The binder covered a largely nonpolar surface on a polyketide cyclase from Streptomyces, formed by one face of a helix and the proline-containing loops beside it.

Target sequence: MAQAYWSSVFTSSADETWAVVRRFNGLPDWHPGIRASEIIEGGGGDGLIPGAVRLLTGVDGSIYRERLVGLDDAGRKLSYEIVEAPLPVCGHRSTLHVQPVADTGGAFLSRHAAFDPAEGTTAGEAATFLEAAYAPALAGLHTLLA

Starting 69-residue minibinder: MAKRKYTLAELTRIMQTSNEALANGDFELIDRLARQLENAEDDRHSRVARGHLKYAAERARRRRRRRRR

Predicted complex (target, then binder):
């Protein structure tokens, strides 16, 4: 079992930050590596019911299929798993978590991913690839919430 | 001309270097890395890295334009 971890601090409040990241089908609004998102299965119209599958098209033409596992508005947590992706992993599940930073009024966002490395890949290789690839998402979110 | 095959470690290093270059404002390095990956073989991981660099290059161009104001 391998893990990857990302975090960043925002001047926007936890509620403002969560309003953006909770939108499972809204990833293209802030993740600049993703051109399009469509809910192709489940989801109750806007993709916010666990079981929803988003079909993502990367700017590079890559295809991702990801399933919403949980959406906890009270805890500001969103969990999803990868059904299909061009990444060196299998069994991938991630949780996004937004917490208030009490003394500033801002927010702390974290993303924990757990996975097995793909065959022929070490856990370290897979984790560092994922961590490097995700940096644009955080930058895009900062731009949107600035 | 034959496309170049990149290992996972090489692709990771290129993306890490691009992330640092964007943070440091080294936009010429980002452009060089983006061009380098255009000659990569079209495997799934090289495709991800190529997209990553195209994003970084576009972001660098926008930041250069905004600073001129």

The binder's first helix laid Leu8, Thr12 and Met15 around the target's Phe129, while its third helix ran from the target's Pro86 loop past Pro136 to Thr143. All structures and binding effects described here were predicted by computation rather than measured in a laboratory. Each variant was made from, and compared with, the best design so far.

## Variant 1: His45→Ser + Arg47→His

On the binder's third helix, His45 rested against the target's Leu87, Pro88 and Phe129, and Arg47 against Asp60. Replacing both gave a far poorer predicted binder. Ser45 kept only Phe129, and His47 merely grazed Asp60 and Ser62. Lost packing probably mattered, though neither substitution was tested alone.

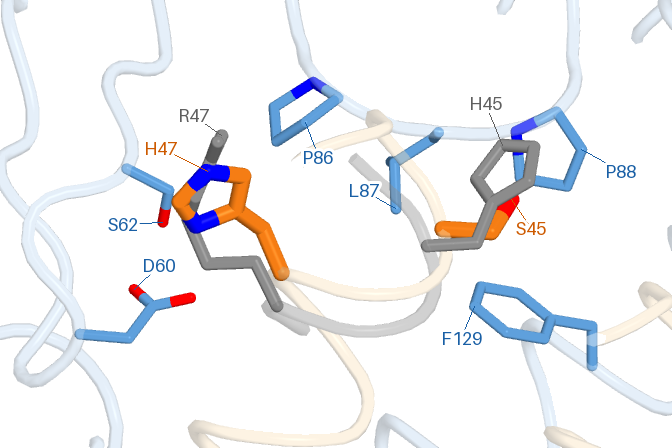
His45→Ser + Arg47→His, with old side chains in gray, new ones in orange and target residues, including Asp60, Leu87, Pro88 and Phe129, in blue. Here and below, any dashes link polar atoms that lie close in one sampled model; the text follows the consensus of the predictions, so the two can differ.

## Variant 2: Val48→Ile

The binder's Val48, also on the third helix, touched the target's Pro86 and Phe129, and its backbone hydrogen-bonded to Asp60. Isoleucine made a better predicted binder and was carried forward. It kept both nonpolar contacts without the hydrogen bond, suggesting that one extra carbon filled the space more snugly.

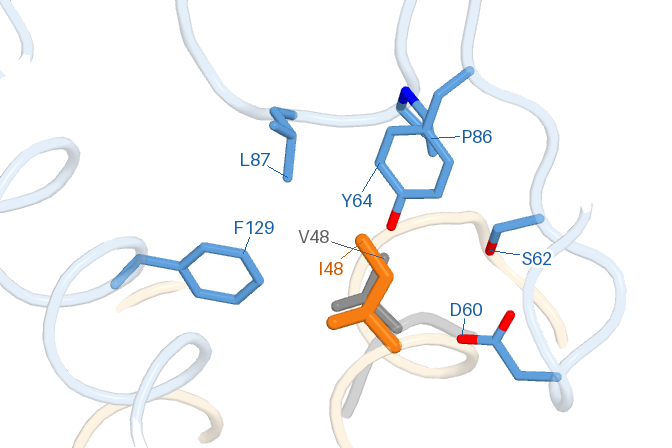
Val48→Ile beside the target's Asp60, Pro86 and Phe129.

## Variant 3: Gly51→Gln

One turn along, the binder's Gly51 only brushed the target's Asp60. The glutamine variant was a much poorer predicted binder. Gln51 reached the target's Val59, and the binder's Tyr55 gained contact with Ala139. These gains did not explain the result, although there may have been too little room for a long side chain.

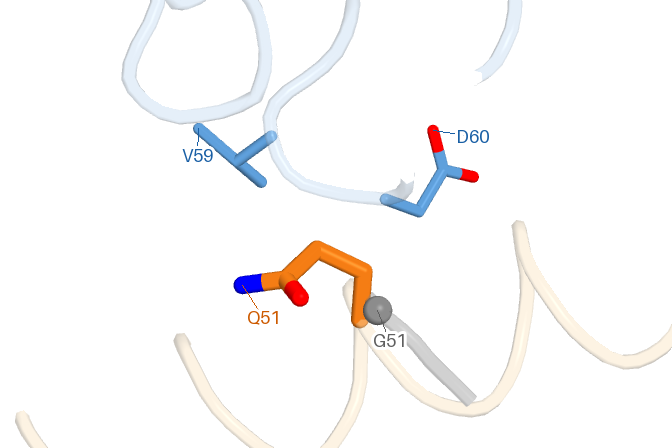
Gly51→Gln near the target's Val59 and Asp60.

## Variant 4: Thr12→Ala + His45→Phe

The binder's Thr12 lay against the target's Thr128 and Phe129, while His45 now touched Pro88 and Phe129. The variant was about equal as a predicted binder and was not kept. Ala12 retained both contacts, Phe45 added Pro86 and Leu87, and the binder's Leu8 and Leu11 gained Thr121 and Phe129, respectively. Broader contact brought no clear benefit.

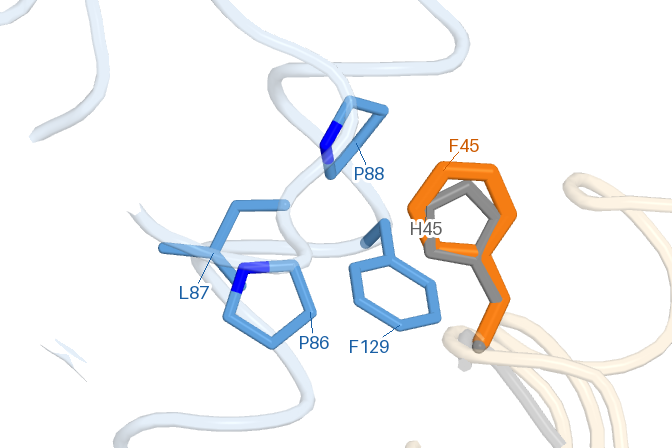
His45→Phe with the target's Pro86, Leu87, Pro88 and Phe129.

## Variant 5: His52→Phe + Tyr55→Phe

Midway along the binder's third helix, His52 met the target's Ala133 and Pro136, and Tyr55 met Pro32 and Pro136. A far poorer predicted binder resulted. It could not be placed reliably on the target, leaving its contacts unknown. Both substitutions removed polar groups, so one or both sites may have needed more than a ring.

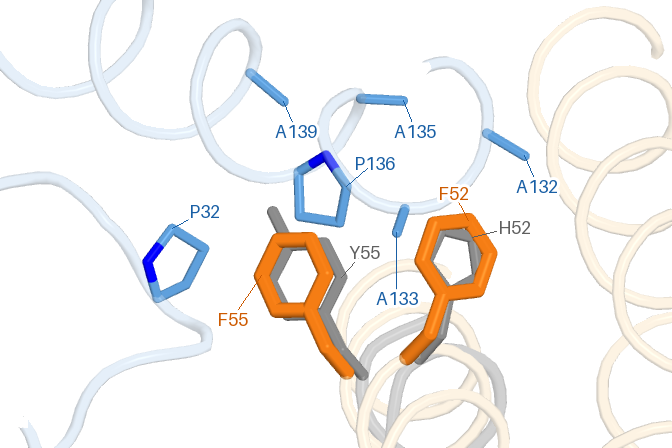
His52→Phe + Tyr55→Phe with the target's Pro32, Ala133 and Pro136.

## Variant 6: Arg44→Ser + His52→Phe

The binder's Arg44 leaned on the target's Pro86, and His52 on Ala133 and Pro136. This pair produced a much poorer predicted binder. Ser44 scarcely reached Pro86, while Phe52 kept the histidine's partners and the backbone of the binder's Ile48 gained a hydrogen bond to Asp60. Appearing in another large setback made Phe52 suspect, but it was never isolated.

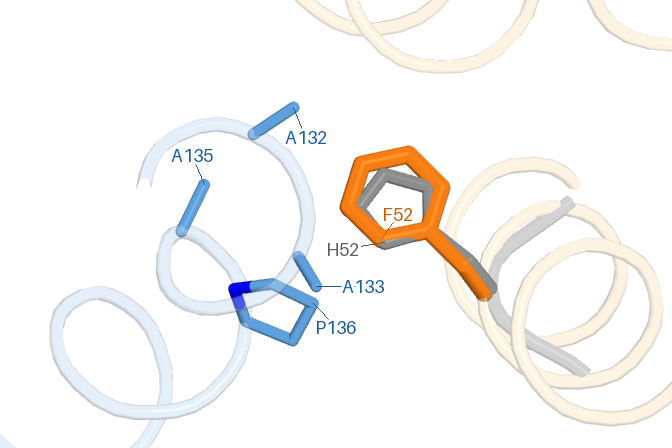
His52→Phe beside the target's Ala133 and Pro136.

## Variant 7: Thr12→Val

Thr12, on the binder's first helix, contacted the target's Thr128 and Phe129. Despite its similar size, valine gave a far poorer predicted binder. Val12 added Glu125, and its binder neighbors rearranged: Leu11 met Phe129, Gln16 hydrogen-bonded to Thr128, Met15 left Ala132 and Ala133 for Thr128, and Asn19 lost its hydrogen bond to the Ala132 backbone. Exchanging a hydroxyl for a methyl apparently shifted how the helix sat.

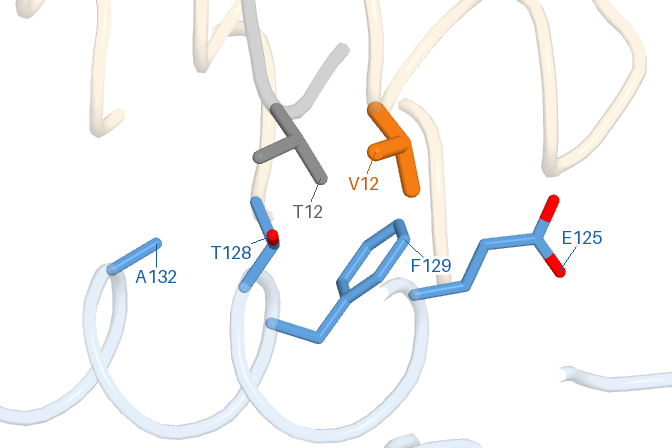
Thr12→Val with the target's Glu125, Thr128, Phe129 and Ala132.

## Variant 8: Phe27→Tyr

Phe27, on the binder's second helix, had no lasting contact with the target. The variant was neither a better nor a poorer predicted binder and was set aside. Tyr27 also stayed off the interface, which probably explained the indifference.

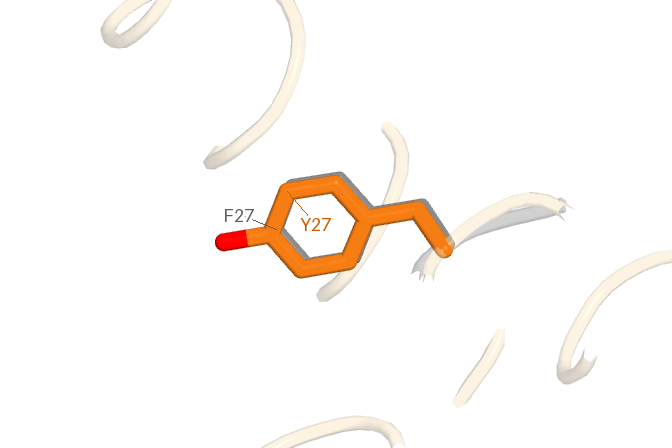
Phe27→Tyr, with no target residue near enough to draw.

## Variant 9: Ile48→Tyr

The binder's Ile48 sat against the target's Pro86 and Phe129. With tyrosine there, the design was a much poorer predicted binder. Tyr48 kept those partners and added Tyr64, Leu87 and Ala133, while the binder's His45 regained Leu87. A site that suited isoleucine may have been crowded by the ring or unable to satisfy its hydroxyl.

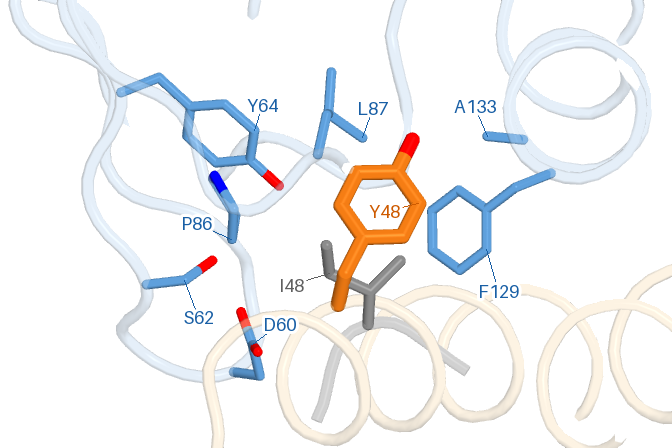
Ile48→Tyr among the target's Tyr64, Pro86, Leu87, Phe129 and Ala133.

## Variant 10: Arg44→Pro + Ala56→Phe

Early in the binder's third helix, Arg44 touched the target's Pro86, whereas Ala56, farther along, had no steady partner. Together the substitutions made a better predicted binder, and both were carried forward. Pro44 stayed on Pro86, although the binder's Ile48 lost that contact. Phe56 reached the target's Ala135 and Pro136, and the binder's Arg59 recovered a hydrogen bond to Thr143 seen in the starting design. The ring plausibly buried more nonpolar surface, and proline may have stiffened the helix's beginning, but their contributions were not separated.

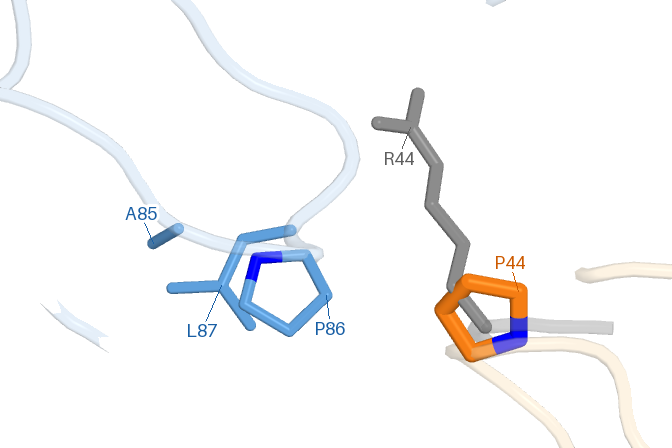
Arg44→Pro beside the target's Ala85, Pro86 and Leu87.

## Variant 11: Gln16→Gly + Phe56→Lys

The binder's Gln16 skimmed the target's Thr128 and Ala132, while Phe56 covered Ala135 and Pro136. The result was a far poorer predicted binder. Gly16 and Lys56 only grazed Ala132 and Ala135, respectively, and the binder's Arg59 lost its bond to Thr143, though Ile48 regained Pro86. Lysine probably suited the nonpolar patch badly, and glycine may also have loosened the first helix.

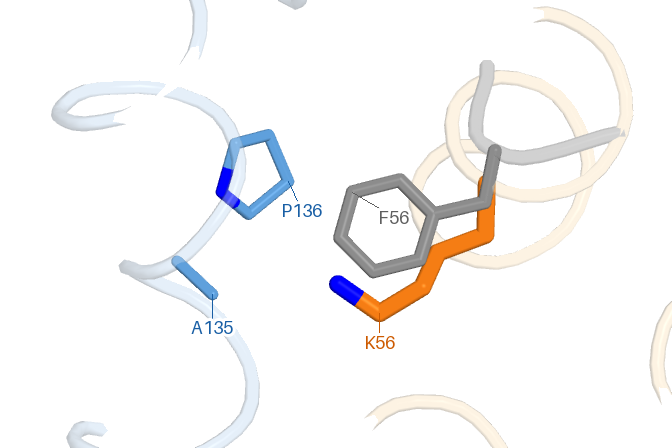
Phe56→Lys near the target's Ala135 and Pro136.

## Variant 12: Leu11→Phe + Asn19→Ser

On the binder's first helix, Leu11 lightly touched the target's Phe129, and Asn19 hydrogen-bonded to the Ala132 backbone. This variant proved a much poorer predicted binder, with no dependable placement on the target. Serine may have been too short for the hydrogen bond, or phenylalanine too bulky for its site.

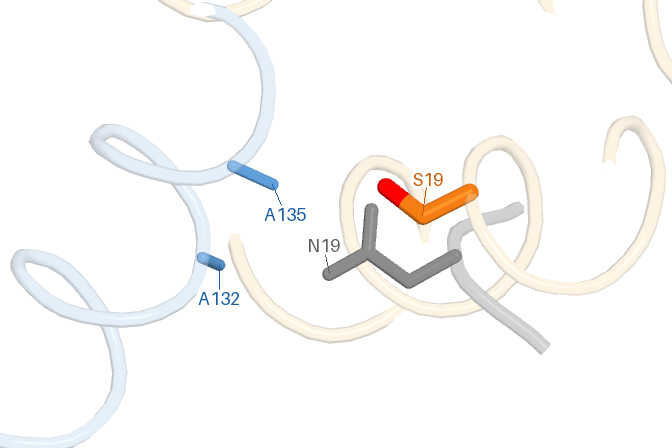
Asn19→Ser with the target's Ala132 and Ala135.

## Variant 13: His45→Tyr + Arg67→Glu

The binder's His45 contacted the target's Pro88 and Phe129, while Arg67, near the binder's end, had no steady partner. Changing both left a comparable predicted binder, which was not adopted. Tyr45 added Pro86 and Leu87, as phenylalanine had. Glu67 remained off the interface, where reversing a charge probably mattered little.

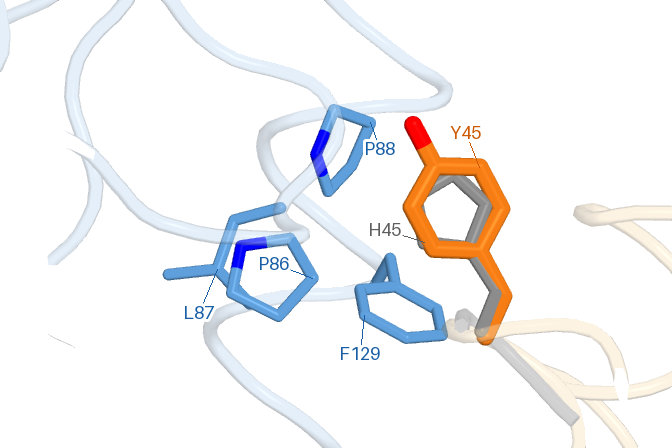
His45→Tyr with the target's Pro86, Leu87, Pro88 and Phe129.

## Variant 14: His45→Tyr + Arg66→Ala

Here the binder's His45, on the target's Pro88 and Phe129, was replaced along with Arg66, which lay outside the interface. As a predicted binder the design was essentially unchanged, and neither substitution was kept. Tyr45 again added Pro86 and Leu87, and Ala66 made no lasting contact. Histidine seemingly already supplied the useful packing.

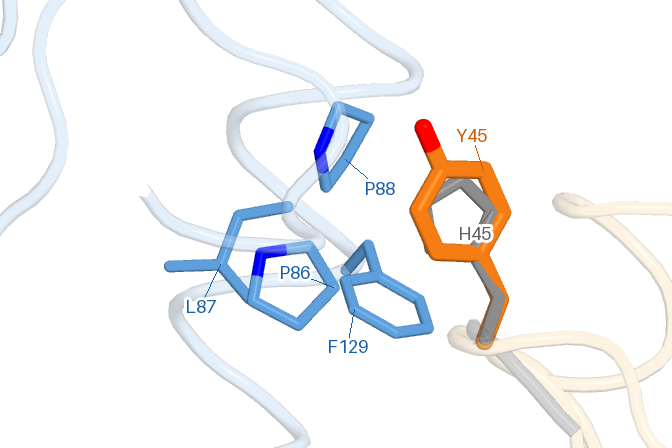
His45→Tyr beside the target's Pro86 to Pro88 and Phe129.

## Variant 15: Leu8→Phe

Leu8, on the binder's first helix, nestled among the target's Pro88, Glu125 and Phe129. Phenylalanine yielded a far poorer predicted binder. It touched the same residues, so the contacts offered no explanation, though a rigid, flat ring may have fitted less well than branched leucine.

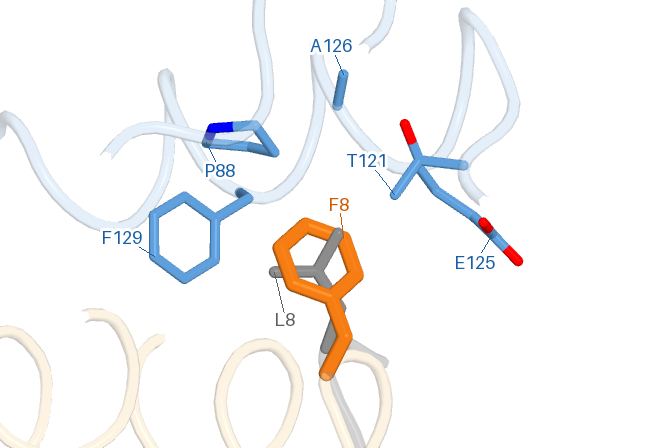
Leu8→Phe among the target's Pro88, Glu125 and Phe129.

## Variant 16: Thr12→Ser + His45→Tyr

The binder's Thr12 met the target's Thr128 and Phe129, and His45 met Pro88 and Phe129. The pair gave a roughly equivalent predicted binder and was not retained. Ser12 kept only Thr128, while Tyr45 added Pro86 and Leu87. Either both changes were minor or their effects offset each other.

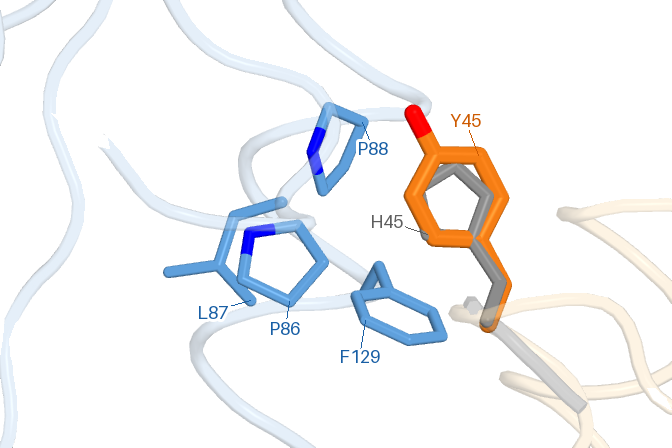
His45→Tyr near the target's Pro86, Leu87, Pro88 and Phe129.

## The best design and what the target favored

The best design overall came from variant 10 and carried Arg44→Pro + Val48→Ile + Ala56→Phe. It was a better predicted binder than the starting design, with a confidently modelled interface.

Final sequence: MAKRKYTLAELTRIMQTSNEALANGDFELIDRLARQLENAEDDPHSRIARGHLKYFAERARRRRRRRRR

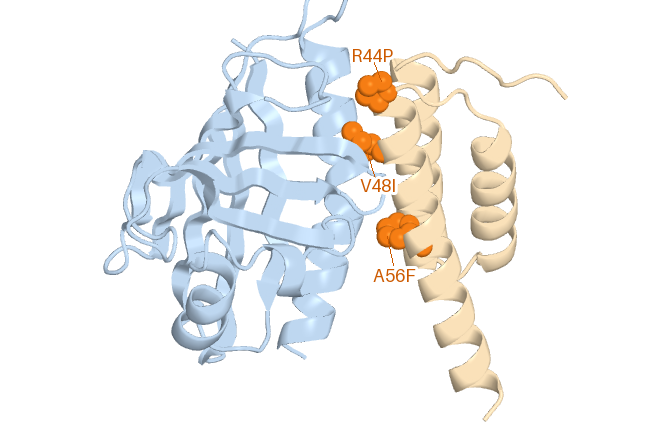
The final complex, with the target in pale blue, the binder in pale orange and side chains that differ from the start as orange spheres.

The predictions favored a binder that surrounded the target's Phe129 with Leu8, Thr12, Met15, His45 and Ile48. Binder positions 8 and 48 did best with branched aliphatic side chains, and Ile48 was the only improvement traced to a single substitution. In paired substitutions, position 45 accepted phenylalanine or tyrosine, and position 12 alanine or serine.

Around the target's Pro136, the favored binder side chains were the polar rings of His52 and Tyr55 and the nonpolar ring of Phe56, which arrived together with Pro44 on the target's Pro86. The binder's Asn19 and Arg59 supplied hydrogen bonds to the target's Ala132 backbone and Thr143.

The predictions argued against Phe8, Val12, Tyr48 and Gln51 in the binder. Less directly, they disfavored pairs that shortened contacting side chains at positions 19, 45 or 47, or introduced Phe52 or Lys56. Overall, they favored a close fit to this nonpolar surface over simply touching more of it.